# Tuning a minibinder against a Meiothermus JAB domain protein

The target is a prokaryotic homolog of the JAB domain proteins, from Meiothermus. The binding site lies mainly along its last strand, with help from a neighbouring strand.

Target sequence: MMLRLPKACLEQTLAYLRSALPHEGVGLWVGRAGRVVEFWPLRNVHPRPCERYEADPQALVEAVRRIEQRGLELVAIVHSHPSGPLLPSEADRAQAYWRVPYVIFDMRTGNFRAFCLPQTEEVPVWLEE

The starting minibinder, 63 residues long: QKKNFRIRALVFAGRIYFEAQLLDENGNPDKSVPPFKEKSEEGMSYAEARAEFVKLADEYFAQ

Predicted complex (target, then binder):
Amino acid sequence: MMLRLPKACLEQTLAYLRSALPHEGVGLWVGRAGRVVEFWPLRNVHPRPCERYEADPQALVEAVRRIEQRGLELVAIVHSHPSGPLLPSEADRAQAYWRVPYVIFDMRTGNFRAFCLPQTEEVPVWLEE
Amino acid sequence: QKKNFRIRALVFAGRIYFEAQLLDENGNPDKSVPPFKEKSEEGMSYAEARAEFVKLADEYFAQ
């Protein structure tokens, strides 16, 4: 498995995740066949948002419905760690219910890694310009 | 002389692997010239690594 990420989508993702600091940001990569075409921000509704994330469950269900209505697919779930690390936490692995890669951004650098969870198998990401 | 090339990068295992493909005057890949490839230092930000890569690619294709 691998993902393809246009540079514009990366820039949109980073802009949103930076705007969420010092909170963990969360959002969706939407597209087809592993290729991202859009970034959709979601609100972090976790009671301790500087250290954890939780996407609003109703917003996530509604987002998935809208994705399918547009003939698109959920490609990945994205969240940020304000001070790293670029690795999933135990909580991230435990709440990984969706069958898509989970992408983690380290906001100190803006770098990211994608994983199949809970196994923590890394997924390569091609950045396209 | 600056050349036109297309960049892509593979993000994996904490590094960024860049590839630059030279383009002809019509924007199509010029397959007569080998692509230029380089990897970032571990932990380097994408913006920093890309800027360094572009400098090296410009030098490579200027020959």
């Amino acid at each position: 498995m691998m993902l393809r990420l246009p540079k514009a989508c990366l820039e949109q993702t980073l802009a949103y995740l930076r705007s969420a600091l010092p909170h963990e940001g969360v959002g969706l990569w939407v597209g087809r066949a592993g290729r991202v075409v859009e970034f959709w921000p979601l609100r972090n509704v976790h009671p301790r948002p500087c250290e954890r994330y939780e996407a609003d469950p109703q917003a996530l269900v509604e987002a998935v419905r809208r994705i399918e209505q547009r003939g698109l697919e959920l490609v990945a779930i994205v969240h940020s760690h304000p001070s790293g690390p670029l690795l999933p936490s135990e909580a991230d692995r435990a709440q990984a219910y969706w069958r898509v890669p989970y992408v983690i951004f380290d906001m100190r650098t803006g770098n990211f890694r994608a994983f199949c969870l809970p196994q923590t198998e890394e997924v390569p990401v091609w950045l396209e310009e | 002389q600056k050349k036109n090339f297309r960049i892509r990068a593979l993000v994996f295992a904490g590094r960024i692997y860049f590839e630059a493909q030279l383009l002809d005057e019509n924007g199509n890949p010029d397959k007569s010239v080998p692509p230029f490839k380089e990897k970032s230092e571990e932990g380097m930000s994408y913006a920093e690594a890309r800027a360094e890569f572009v400098k090296l690619a410009d030098e490579y294709f200027a020959q």

The binder's first strand pairs with the target through backbone hydrogen bonds, joining binder Ala9 and Val11 to target Leu127 and Val125, respectively. Each variant below makes replacements in the best design so far. All structures and binding effects here are predictions, not measurements.

## 1. A13H

If I introduce A13H, does binding go down?

Result: No, it is predicted to hold steady, so Ala13 stays. In this binder loop, histidine keeps alanine's backbone hydrogen bond to target Glu122 and also rests against that residue, to no apparent benefit.

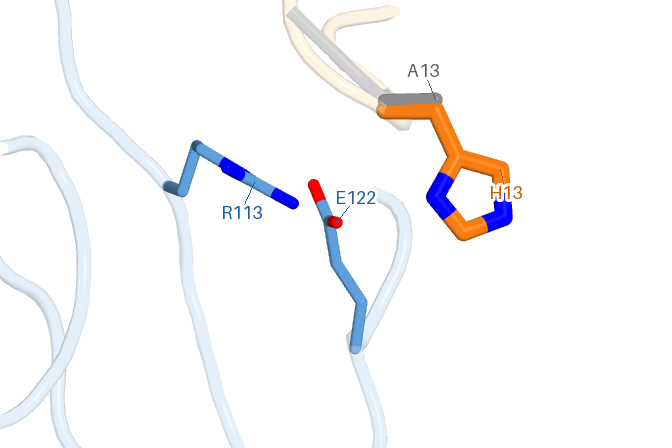
A13H beside target Arg113 and Glu122, with the old side chain gray, the new one orange and target residues blue. Only one of the repeated predictions is pictured each time, with dashes for its possible hydrogen bonds; some don't hold up in repeat predictions, and the text doesn't count them.

## 2. I7L/R15S

Could I7L/R15S weaken the interaction with the target?

Result: Unlikely; it is predicted to strengthen it, and both replacements carry forward. On the binder's first strand, Leu7 touches target Glu129 as isoleucine did and adds a backbone hydrogen bond with it. Position 15, on the second strand, has no lasting target contact either way. Longer strand pairing may explain the gain, though neither replacement is tested alone.

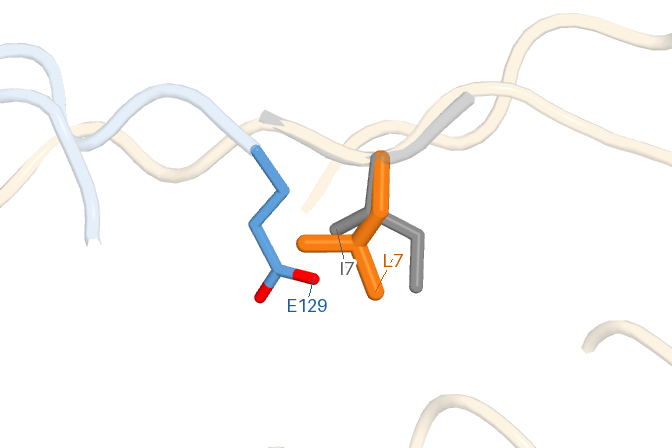
I7L beside target Glu129.

## 3. A13G

What would you expect A13G to do to binding strength, if anything?

Result: Probably strengthen it, by the prediction, making this the best design so far. Glycine keeps the backbone hydrogen bond to target Glu122, while binder Val11 regains contact with target Leu127. A more flexible loop may help the strand settle.

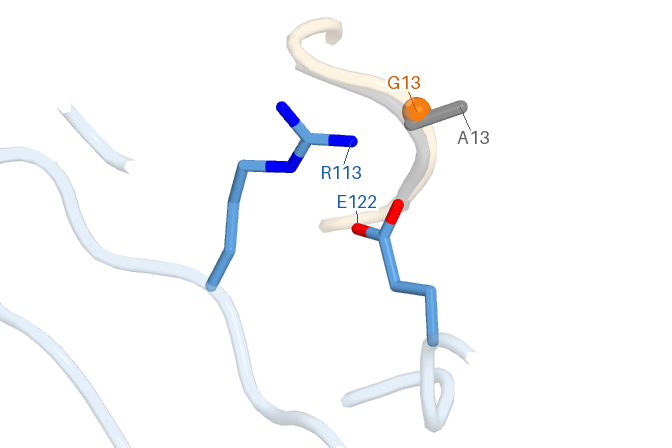
A13G beside target Arg113 and Glu122.

## 4. R8E

If I introduce R8E, does binding go down?

Result: Yes, predicted binding drops, and the variant is set aside. Arginine and glutamate both lie against target Trp126 from the binder's first strand, so the contacts do not explain the loss.

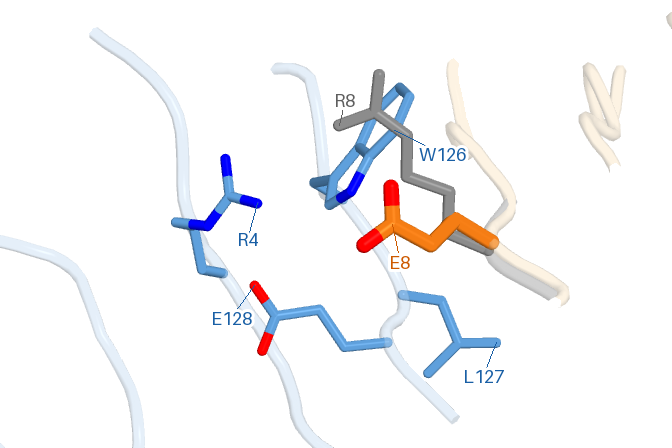
R8E with target Arg4, Trp126, Leu127 and Glu128.

## 5. R8E/Y60K

Could R8E/Y60K weaken the interaction?

Result: Yes, it is expected to, and the pair is not kept. Binder Glu8 again simply touches target Trp126. Position 60, in the binder's helix, has no stable target contact as tyrosine or lysine.

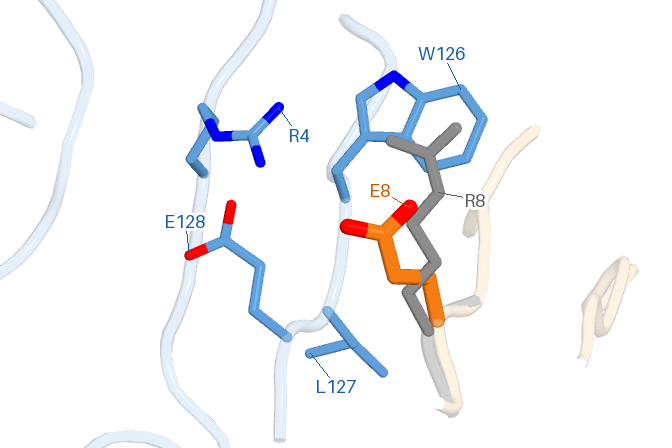
R8E near target Arg4, Trp126, Leu127 and Glu128.

## 6. L7V/R8E/I16Y/R50K

What would you expect L7V/R8E/I16Y/R50K to do to binding?

Result: Probably strengthen it, according to the model, and all four carry forward. Binder Glu8 now hydrogen-bonds to target Trp126 and the backbone of target Glu129, nestling against both and target Glu128. On the binder's second strand, Tyr16 contacts and hydrogen-bonds to target Asn111, which isoleucine only grazed.

In exchange, binder Val7 loses the backbone bond to target Glu129, binder Lys50 loses arginine's salt bridge to it, and binder Tyr46 loses a backbone bond to target Asn111. No single replacement earns the credit, but since R8E alone fared worse, its value seems to depend on its neighbours.

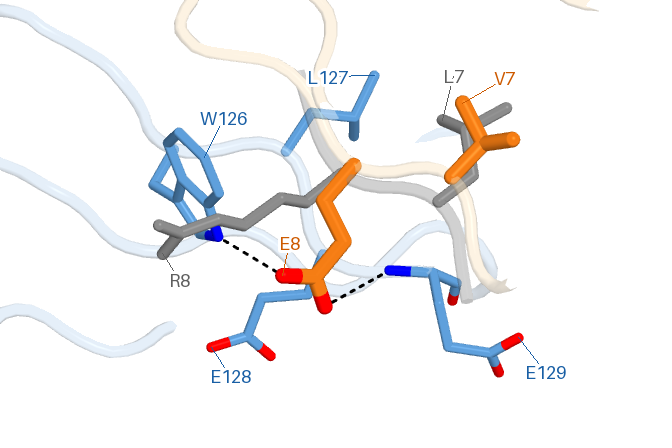
R8E and L7V with target Trp126, Leu127, Glu128 and Glu129.

## 7. F12N

If I introduce F12N, does binding go down?

Result: Yes, it drops in the prediction, so Phe12 stays. This ring on the binder's first strand covers target Glu122 and Pro124. The smaller, polar asparagine touches only the proline, probably burying less surface.

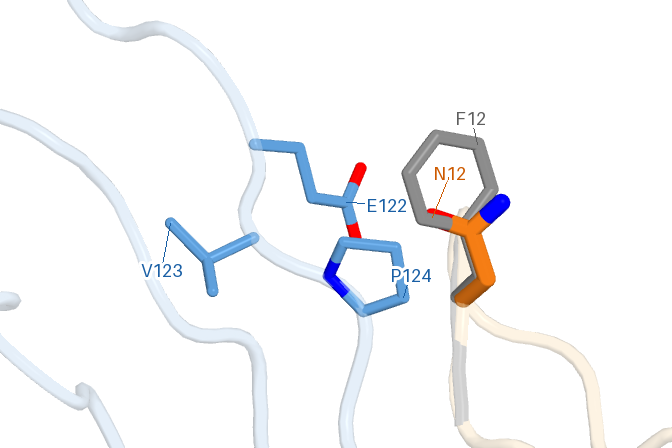
F12N with target Glu122, Val123 and Pro124.

## 8. L10M/Y46F

Could L10M/Y46F weaken the interaction?

Result: Yes, the model suggests it does, and neither is kept. Binder Met10 still meets target Pro124 and Trp126, and Phe46 in the binder's helix still meets target Leu127. The cost may be indirect, since binder Glu8 loses its hydrogen bond to target Trp126.

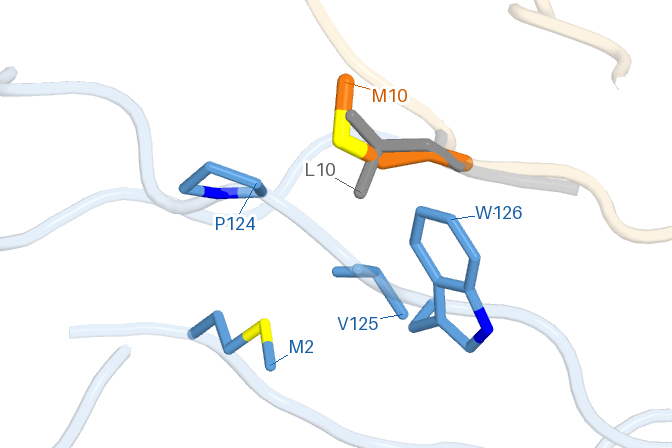
L10M with target Met2, Pro124, Val125 and Trp126.

## 9. R6I/E8R/L10F/S45D

What would you expect R6I/E8R/L10F/S45D to do to binding?

Result: Weaken it greatly, by the prediction, so the variant is dropped. Binder Ile6 loses touch with target Glu129, binder Arg8 lacks glutamate's hydrogen bonds, and binder Phe10 keeps target Trp126 but misses target Pro124. Binder loop position 45 remains peripheral. The losses along the first strand plausibly add up.

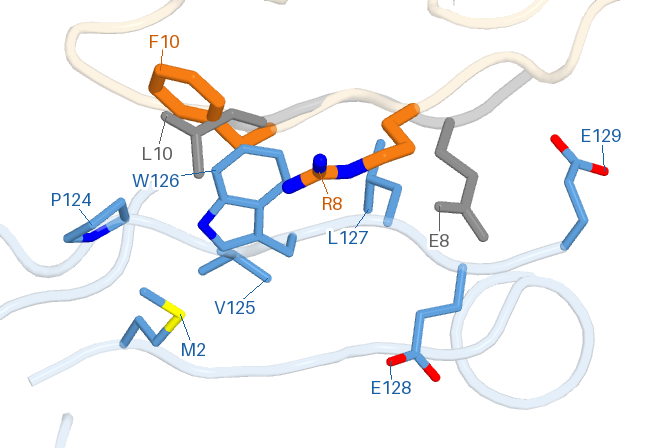
L10F and E8R with target Met2 and Pro124 through Glu129.

## 10. A9L/E19T

If I introduce A9L/E19T, does binding go down?

Result: Yes, predicted binding falls sharply, and neither is kept. Binder Leu9 retains its backbone bond to target Leu127 and adds packing there, while Thr19 on the binder's second strand loses target Trp126. Binder Glu8 also loses its hydrogen bond to that tryptophan. Leucine's bulk may disturb the paired strands, but its effect is not isolated.

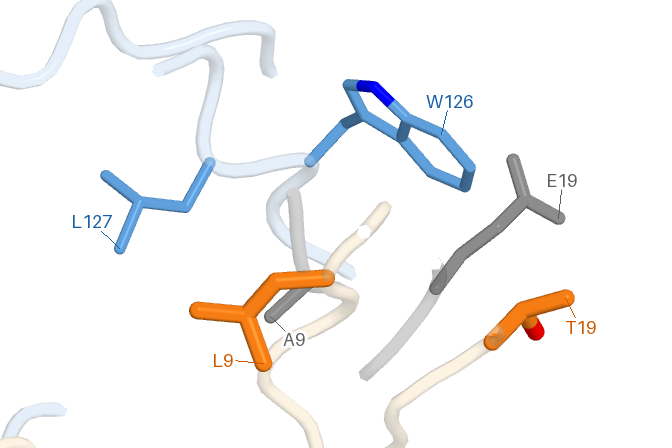
A9L and E19T with target Trp126 and Leu127.

## 11. Q1M/E8K/F12L/M44E

Could Q1M/E8K/F12L/M44E weaken the interaction?

Result: Yes, weaker binding is predicted, and the variant is set aside. Binder Lys8 touches target Trp126, but its side chain cannot accept hydrogen bonds as glutamate's does. That is a plausible cause, since binder Leu12 and Glu44 keep their predecessors' contacts and binder position 1 stays off the interface.

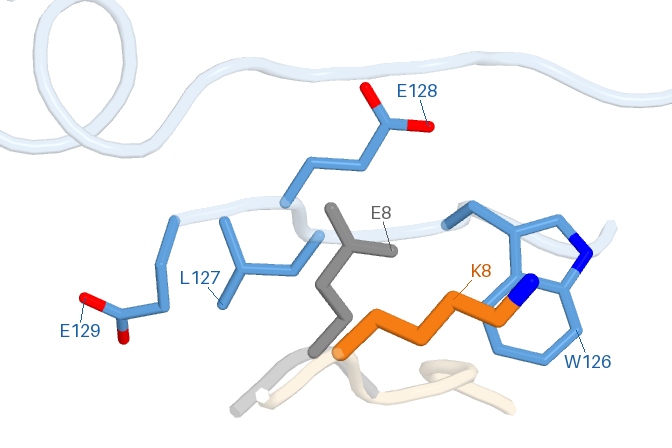
E8K with target Trp126, Leu127, Glu128 and Glu129.

## 12. K31Y

What would you expect K31Y to do to binding, if anything?

Result: Probably nothing; predicted binding is similar, and Lys31 stays. Neither side chain makes lasting contact with the target from this binder loop.

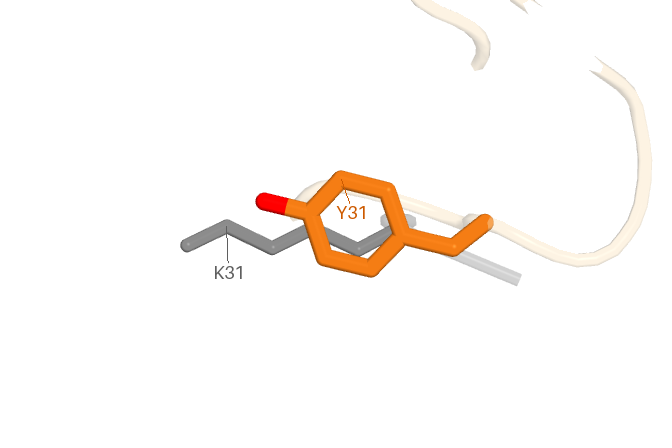
K31Y, with no target residue close enough to draw.

## 13. E19V

If I introduce E19V, does binding go down?

Result: No, it holds steady in the model, and Glu19 stays. Glutamate leans on target Trp126 whereas valine only brushes it, suggesting that this second-strand contact is dispensable.

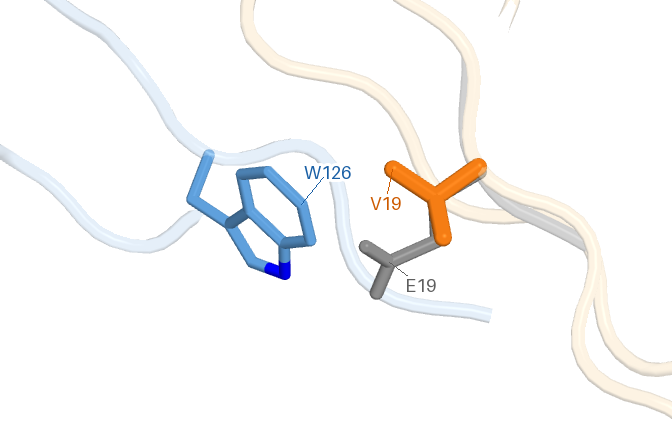
E19V beside target Trp126.

## 14. E8K/F12E/Y16F/M44D

Could E8K/F12E/Y16F/M44D weaken the interaction?

Result: Yes, a large loss is predicted, and nothing carries forward. Binder Lys8 gives up glutamate's hydrogen bonds, and binder Phe16, lacking a hydroxyl, no longer bonds to target Asn111. Binder Glu12 loses target Pro124 and puts a negative charge beside target Glu122. Any of these could contribute, while binder Asp44 keeps its backbone bond to target Asn111.

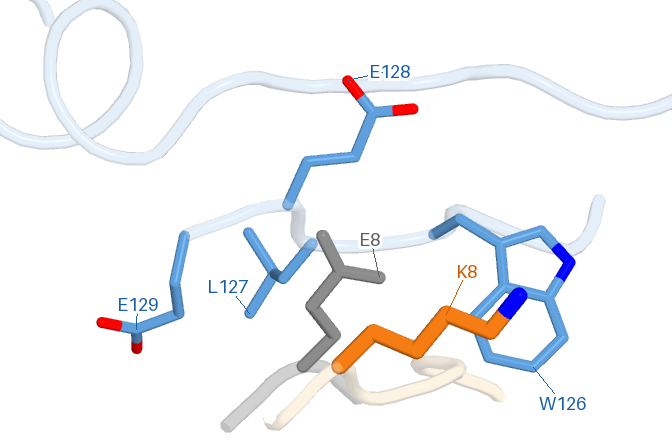
E8K near target Trp126, Leu127, Glu128 and Glu129.

## 15. L10H/G13N/S45T/K50G

What would you expect L10H/G13N/S45T/K50G to do to binding?

Result: Weaken it greatly, according to the model, so it is discarded. The binder cannot be placed reliably, leaving its new contacts unknown. Polar histidine may suit target Pro124 and Trp126 less well than leucine, and glycine may loosen the binder's helix, but these are guesses.

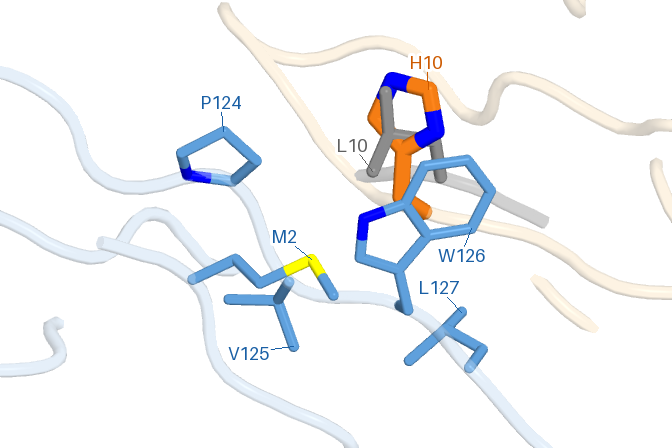
L10H with target Met2 and Pro124 through Leu127.

## 16. V11M/Y16Q/S45Y/Y46D

If I introduce V11M/Y16Q/S45Y/Y46D, does binding go down?

Result: Yes, predicted binding drops steeply, and the variant is not kept. The binder shifts on the target. Its Gln16 hardly reaches target Asn111, and its Asp46 loses target Leu127. Binder Met11 keeps its backbone bond to target Val125, and binder Tyr45 now meets target Lys7 and Leu127, apparently without making up for the two lost tyrosine contacts.

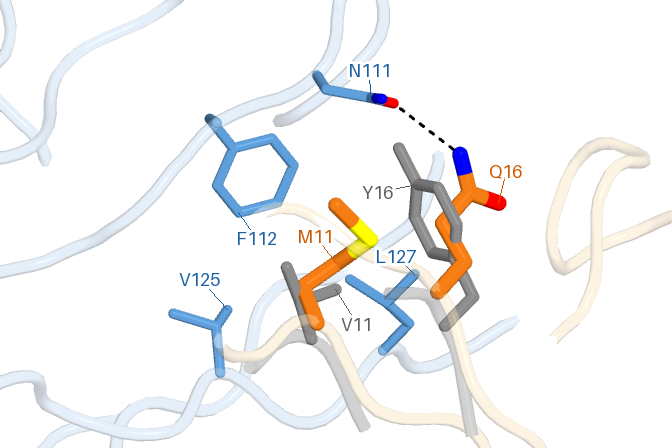
V11M and Y16Q with target Asn111, Phe112, Val125 and Leu127.

## What this target wants

The best design overall is variant 6, which carries I7V/R8E/A13G/R15S/I16Y/R50K relative to the start. It is predicted to bind far better than the starting design, with a confidently modelled interface.

Final sequence: QKKNFRVEALVFGGSYYFEAQLLDENGNPDKSVPPFKEKSEEGMSYAEAKAEFVKLADEYFAQ

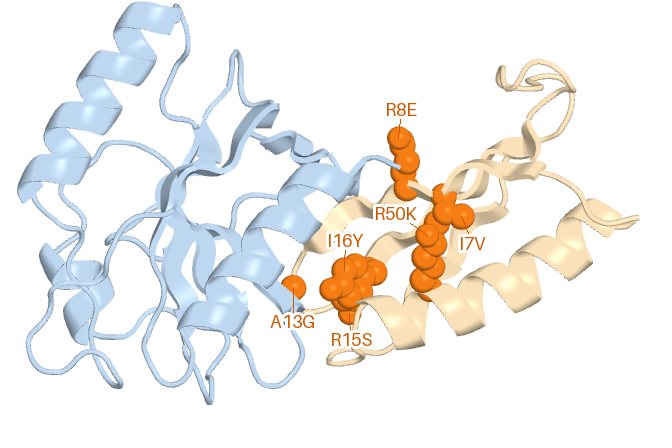
The final complex, with the target pale blue, the binder pale orange and side chains that differ from the start as orange spheres.

The predictions favor a binder strand paired with target Val125 and Leu127, with compact side chains, Ala9 and Val11, at the pairing positions. Binder Leu10 supplies nonpolar cover for target Pro124 and Trp126, and binder Phe12 lays a ring across target Glu122 and Pro124. Glycine fares best of the residues tried at binder position 13.

Around that core, the favored design uses its Glu8 to hydrogen-bond with target Trp126 and Glu129, its Tyr16 and the backbone of its Met44 to bond with target Asn111, and its Tyr46 to cover target Leu127. Binder Glu8 is favored only alongside Val7, Tyr16 and Lys50, so these are best treated as a set.

The predictions argue against a small polar residue at binder position 12. With less certainty about individual causes, they also disfavor combinations that enlarge binder positions 9 to 11, break the hydrogen bonds at position 8, or remove the tyrosines at 16 and 46.